Reading the interface of a ThiF minibinder

The target is the sulfur carrier protein adenylyltransferase ThiF from a Campylobacterota bacterium: MIDFDEVSLHNIHRQIAFTMGDEGKNKATLNAKIIEERCPYAKAIAHECDFKTWSEKNIEVDLIIDATDNLPTRGDINTYAKKVNLPWVYGSVEAFHGQVCFIDKSSFNDAFKIVTKTPAGIAAPIVMHIASLQANLALRFLCGMSVKKDMLYYLFFNEDGEMVTQKFGLPSSD

The starting binder has 63 residues: MRVLVASSADGSAAVVVLRPPKDSDEDEPLRIELLDGSSDALVEAIIALAEGLYDYLRRRRRR

Every structure and outcome here is a computer prediction, and none is a laboratory measurement.

The site combines exposed backbone with hydrophobic side chains. In the starting model, the binder's N-terminal segment hydrogen-bonds along target residues D62 to T68, and its second strand pairs with target residues Y41 to H47. Its helix lies against the target's helices, meeting I35, A131, L139 and L142. Each design is made from the best design so far, initially the starting binder, and compared with it.

Problem. Describe the change in predicted affinity resulting from L30F, L35I and A41Y.

Solution. Predicted affinity holds steady, so the edits are set aside. Binder F30 keeps its backbone hydrogen bonds and adds contact with target Y41. Binder I35 trades target H47 for D50 and F51 while staying on W54, and the new tyrosine reaches target V127. The extra contact brings no clear benefit.

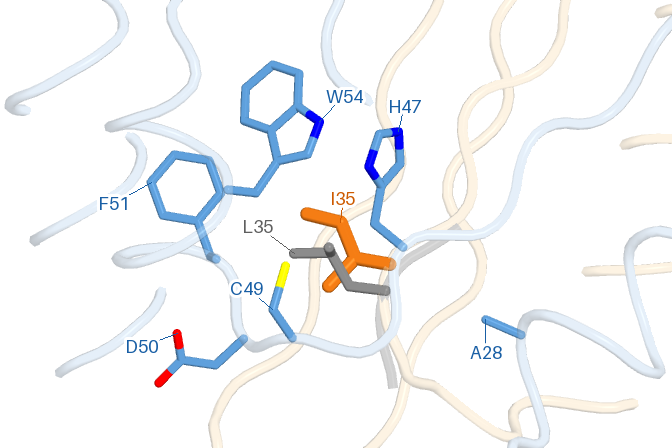
L35I is shown with the old side chain gray, the new one orange, and target residues, including H47, F51 and W54, blue. In every panel, a dashed line is a polar contact in that particular model; the description keeps to bonds found in a majority of the models.

Problem. Do L30Y and Y56V strengthen how the binder holds onto the target?

Solution. No, predicted binding stays roughly where it was, and neither edit is kept. Binder Y30 preserves the strand pairing, as phenylalanine did, probably because those bonds belong to the backbone. Binder V56 gives up tyrosine's hydrogen bond to the backbone of target C143 but touches both C143 and M145.

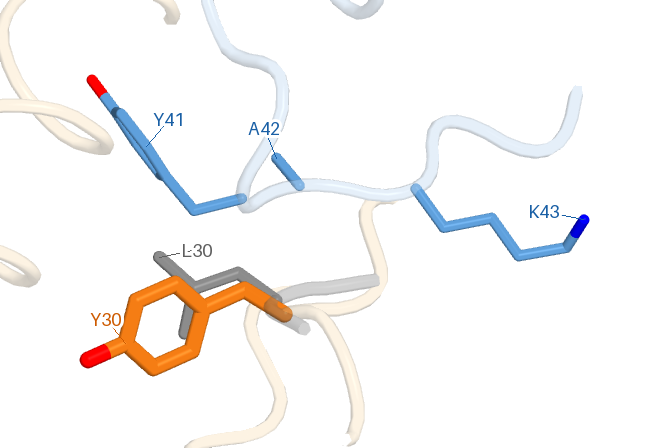
L30Y is shown beside target Y41, A42 and K43.

Problem. Could D36N and L49P give the binder a tighter hold on the target?

Solution. No, the predicted hold is looser, and the pair is dropped. The model cannot place this design reliably, so only the old contacts offer clues. Binder D36 hydrogen-bonds to target N26 and H47, while binder L49 rests against target A138 and L139. Proline lacks the amide hydrogen a helix needs, making L49P the likelier cause.

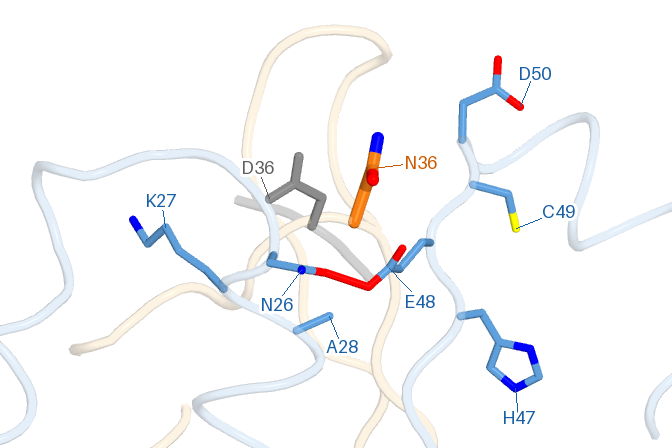
D36N is shown near target N26, K27 and H47.

Problem. Sort the design with E28R, E33P, I47E and Y54W into one of three bins: stronger binder, weaker binder, or no change.

Solution. It is a weaker binder by prediction, and is discarded. Its placement is uncertain. Proline may distort the binder strand where E33 hydrogen-bonds to target H47, and I47E puts a charge where isoleucine covers target I35, R38 and C39. Neither can be separated from the edits at binder 28, previously without steady contact, and 54, beside target Y41.

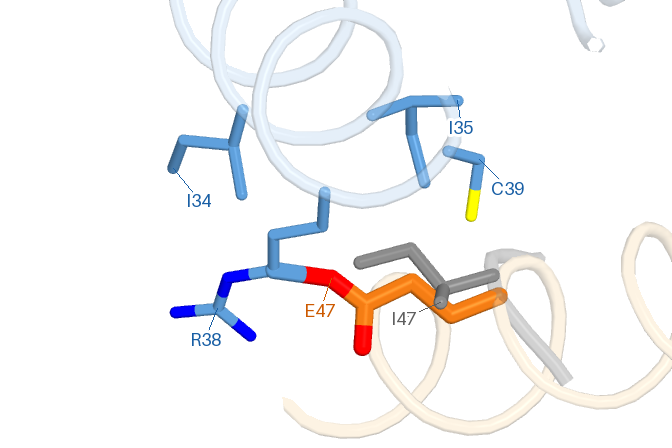
I47E is shown near target I35, R38 and C39.

Problem. If V3M, A13L, L30V and I32S went into the binder, would the complex be more or less stable?

Solution. The complex is predicted to be less stable, so the starting binder stays. No dependable arrangement emerges. Serine removes the hydrophobic bulk that binder I32 sets against target A42 and A44, a plausible cost. But the other edits also alter side chains that meet the target, at L63, F51 and A42 among others.

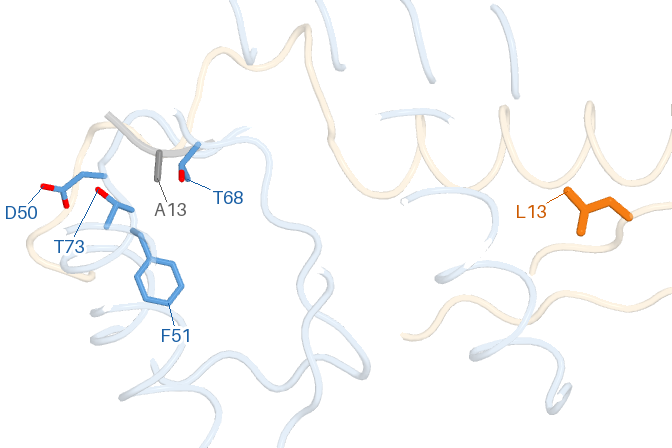
A13L, laid onto the earlier pose, is shown near target F51, T68 and T73.

Problem. Can you tell me whether A9D, A13S and Y54L improve or worsen binding?

Solution. They improve predicted binding, and this becomes the best design so far. The contacts do not readily explain why. Binder D9 approaches the like-charged target D69, binder S13 leaves target F51 and only grazes T68 and T73, and binder L54 meets target Y41 just as tyrosine did. Elsewhere, binder L35 picks up target F51.

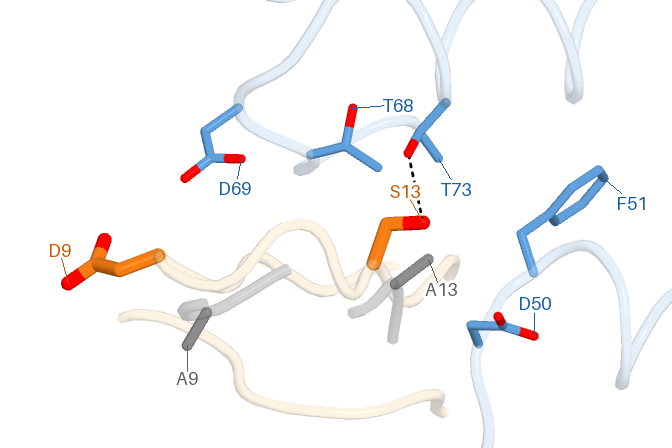
A13S and A9D are shown near target F51, T68, D69 and T73.

Problem. Describe the change in predicted affinity resulting from R2A, L4E, A6S and L34Q.

Solution. Predicted affinity falls sharply, and the edits are rejected. The model settles on no trustworthy pose. Binder R2 and A6 make only light contact beforehand, whereas L4 leans on target W54 and L34 fits against target A28, N31, A32 and I35. Making both leucines polar probably costs the most, though neither edit is tested alone.

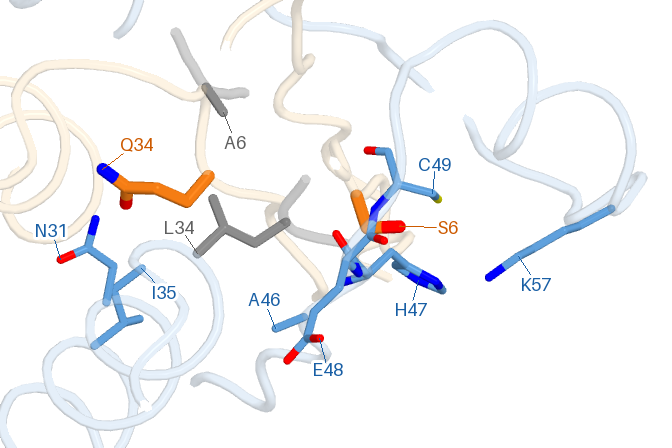
L34Q and A6S, laid onto the earlier pose, are shown with target residues including N31, I35 and H47.

Problem. Do P20R and S38L strengthen how the binder holds onto the target?

Solution. Yes, predicted binding strengthens greatly, and both edits are carried forward. Where proline had no steady contact, binder R20 hydrogen-bonds to target D62 through its own backbone, which can now donate a hydrogen, and its side chain bonds to the backbone of target L142. Binder L38 keeps a backbone bond to target N31 and adds one to K27. The pose also shifts, bringing binder V3 to target F112 and binder V5 to target L71, so the gain may extend beyond either edited site.

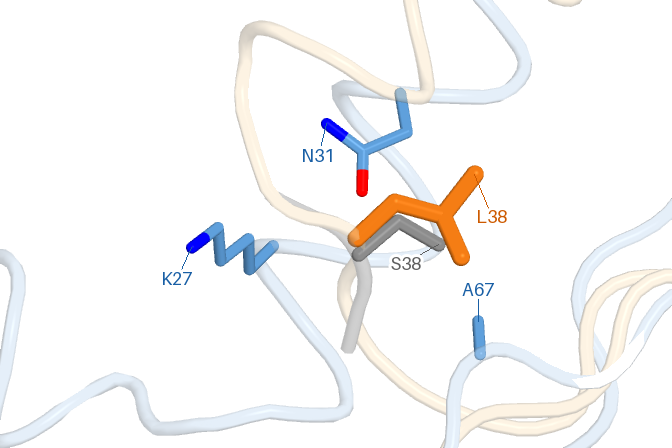
S38L is shown near target K27, N31 and A67.

Problem. Could L4W and L42W give the binder a tighter hold on the target?

Solution. No, a looser hold is predicted, and both leucines stay. Binder W4 reaches target W54, and binder W42 adds target I65 and Q134 to leucine's contacts with A67 and A131. Meanwhile binder V5 loses target F112, and R20 no longer nestles against target D62. The large rings may gain their contacts by displacing others.

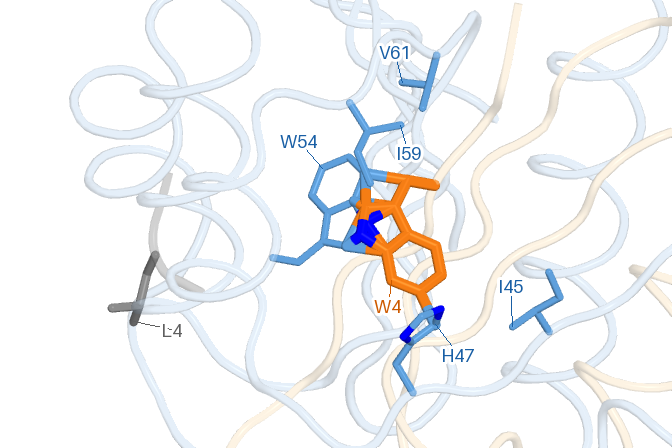
L4W, with the old binder laid onto the new pose, is shown near target I45, W54 and V61.

Problem. Does the design with S8V and L38S belong with the stronger binders, the weaker ones, or the unchanged?

Solution. It is predicted to be a much weaker binder, and is dropped. Binder V8 trades serine's hydrogen bond to target D69 for a backbone bond to A67. Restoring serine at binder 38 loses the bond to target K27, and the pose shifts, taking binder V5 off target L71 and F112. This suggests that L38 supports the favored pose, although S8V may share the blame.

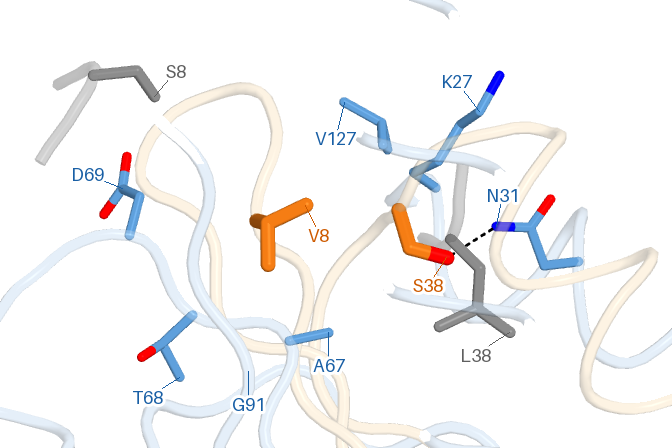
S8V and L38S, with the old binder laid onto the new pose, are shown near target K27, N31, A67 and D69.

Problem. With D10I, V17M, L34I and L42M in the binder, would the complex be more or less stable?

Solution. It is predicted to be more stable, giving a new best design so far. Binder M17 adds target F51 to its contacts with W54, V61 and I64. Binder M42 adds target I65, binder I34 adds target A28, and binder I10 merely brushes target H10. Binder R19 also gains a salt bridge to target E60. Flexible methionines may fill these hydrophobic spaces without crowding them, but the credit belongs to the group.

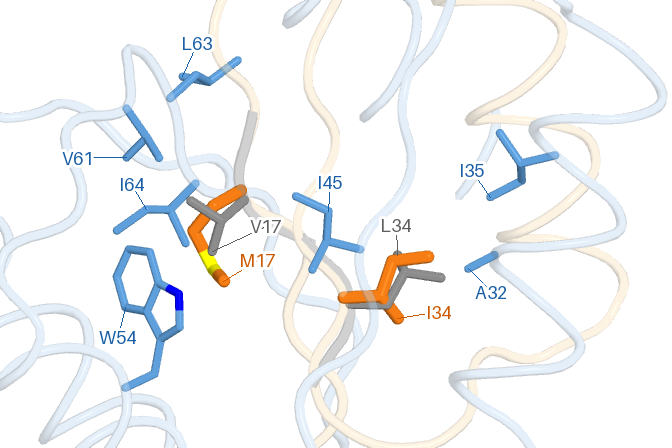
L34I and V17M are shown with target A32, I35, W54, V61 and I64.

Problem. Do V5S, S8D, M17L and I32V improve or worsen binding?

Solution. Neither; the prediction looks neutral, and the edits are left behind. Binder S5 loses target L71 and F112, D8 has no lasting contact, and L17 loses target F51, so those contacts appear dispensable here. Binder V32 keeps the strand pairing and the contact with target A44, as suits another branched hydrophobic residue.

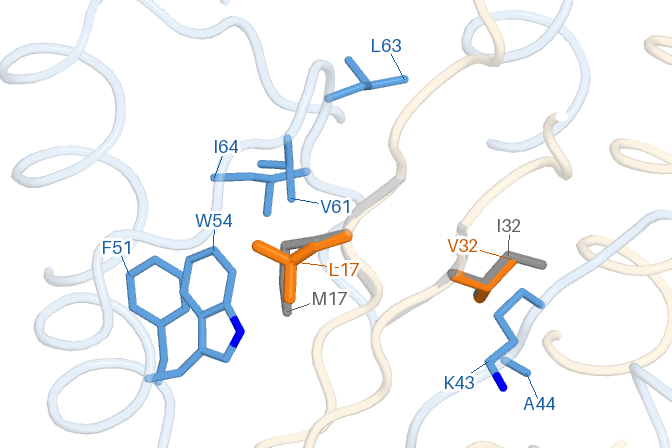
M17L and I32V are shown near target A44, F51, W54 and V61.

Problem. Describe the change in predicted affinity resulting from R19K and P29V.

Solution. Predicted affinity is about the same, so neither is adopted. Binder K19 retains the positive charge and the salt bridges to target E60 and D62. Binder V29 gains a backbone bond to target Y41 while binder L30 loses its own, which looks like an even exchange.

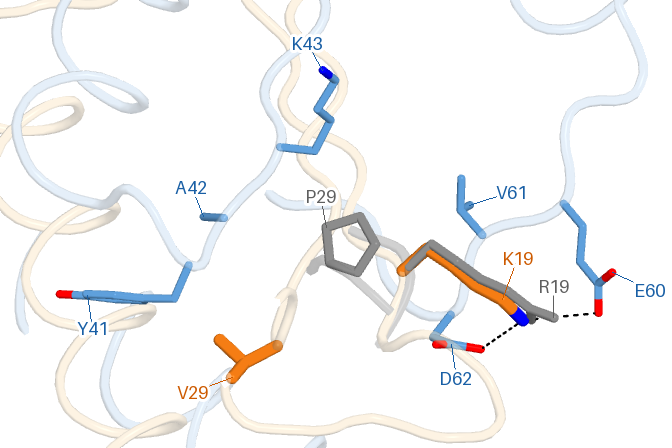
R19K and P29V are shown with target Y41, K43, E60 and D62.

Problem. Do E33F, L38D and L49M strengthen the binder's hold?

Solution. No, predicted binding gets weaker, and the edits are discarded. Binder F33 reaches target I59 and V61 but cannot make glutamate's hydrogen bond to H47. Binder D38 loses the backbone bonds to target K27 and N31, while binder M49 stays on target L139 and trades A138 for A135. The lost hydrogen bonds plausibly outweigh the new hydrophobic contacts.

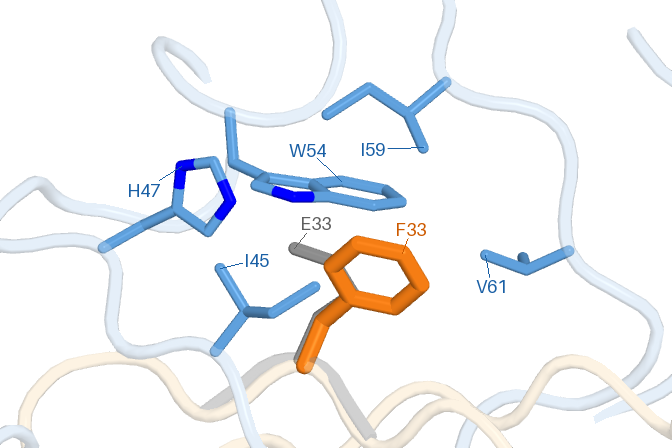
E33F is shown near target I45, H47, I59 and V61.

Problem. Could I34L, G52A and L54H give the binder a tighter hold?

Solution. No, the predicted hold stays similar, and nothing is carried forward. Binder L34 loses target A28 but keeps its strand pairing, binder A52 settles against target L139, and binder H54 still meets target Y41. Binder R19 loses its salt bridge to target E60 without an evident net cost.

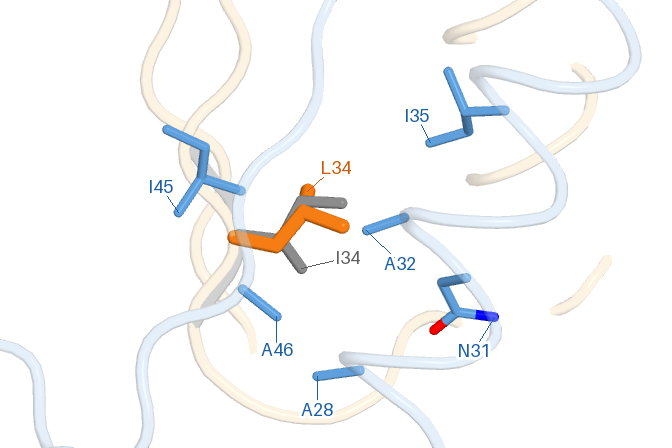
I34L is shown near target A28, N31, A32 and I35.

Problem. Sort the design with V16A and P29V as stronger, weaker, or unchanged.

Solution. It is a weaker binder in the prediction, and is set aside. Binder V29 again bonds to target Y41, and P29V was tolerated alongside R19K, so suspicion falls on V16A. Binder A16 keeps its backbone bond to target I65, but alanine favors strands less than valine does and may support the binder's fold less well. Binder M17 also loses target F51, and R19 loses target E60.

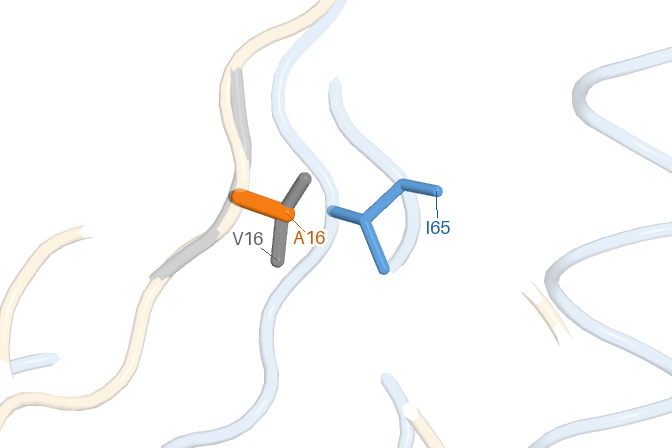
V16A is shown beside target I65.

Problem. If A6G, S7G and A45I went into the binder, would the complex be more or less stable?

Solution. It is predicted to be about equally stable, so the edits are not kept. Binder positions 6 and 7 only skim the target before and after. Binder I45 adds target S132 to its contact with A131, while binder M42 loses target I65, perhaps offsetting the gain.

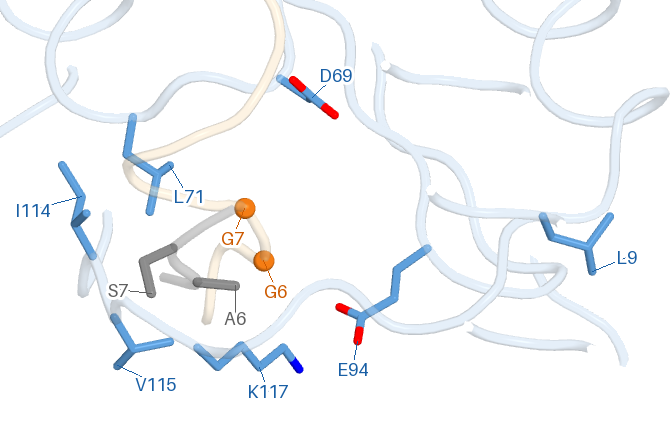
A6G and S7G are shown near target D69, L71, V115 and K117.

The overall best design carries A9D, D10I, A13S, V17M, P20R, L34I, S38L, L42M and Y54L. It is predicted to bind far better than the start, with a confidently modelled interface: MRVLVASSDIGSSAVVMLRRPKDSDEDEPLRIEILDGLSDAMVEAIIALAEGLLDYLRRRRRR

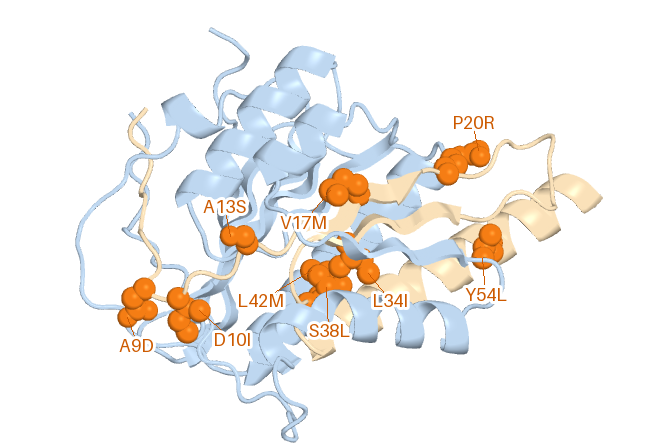
The whole final complex shows the target in pale blue, the binder in pale orange, and side chains that differ from the start as orange spheres.

The predictions favor a binder that pairs with both exposed stretches of target backbone: binder 14 to 18 along target D62 to T68, and binder 30 to 34 along target Y41 to H47. They favor valine at binder 16, methionine or leucine at 17 against target W54 and V61, isoleucine or valine at 32, and isoleucine or leucine at 34. In the binder's helix, moderately sized hydrophobic residues suit 42, 47 and 49, facing target A131, I35 and L139 respectively.

Around this core, the predictions favor arginine at binder 20, leucine at 38, a positive charge at 19, and glutamate at 33 to bond with target H47. Binder 6, 7 and 54 look more forgiving. The things to avoid are prolines within the strand or helix, polar replacements at 32, 34 or 47, serine or aspartate at 38, and tryptophans at 4 and 42 together. Each preference is inferred from edits made in groups, and additional contact alone does not reliably improve predicted binding.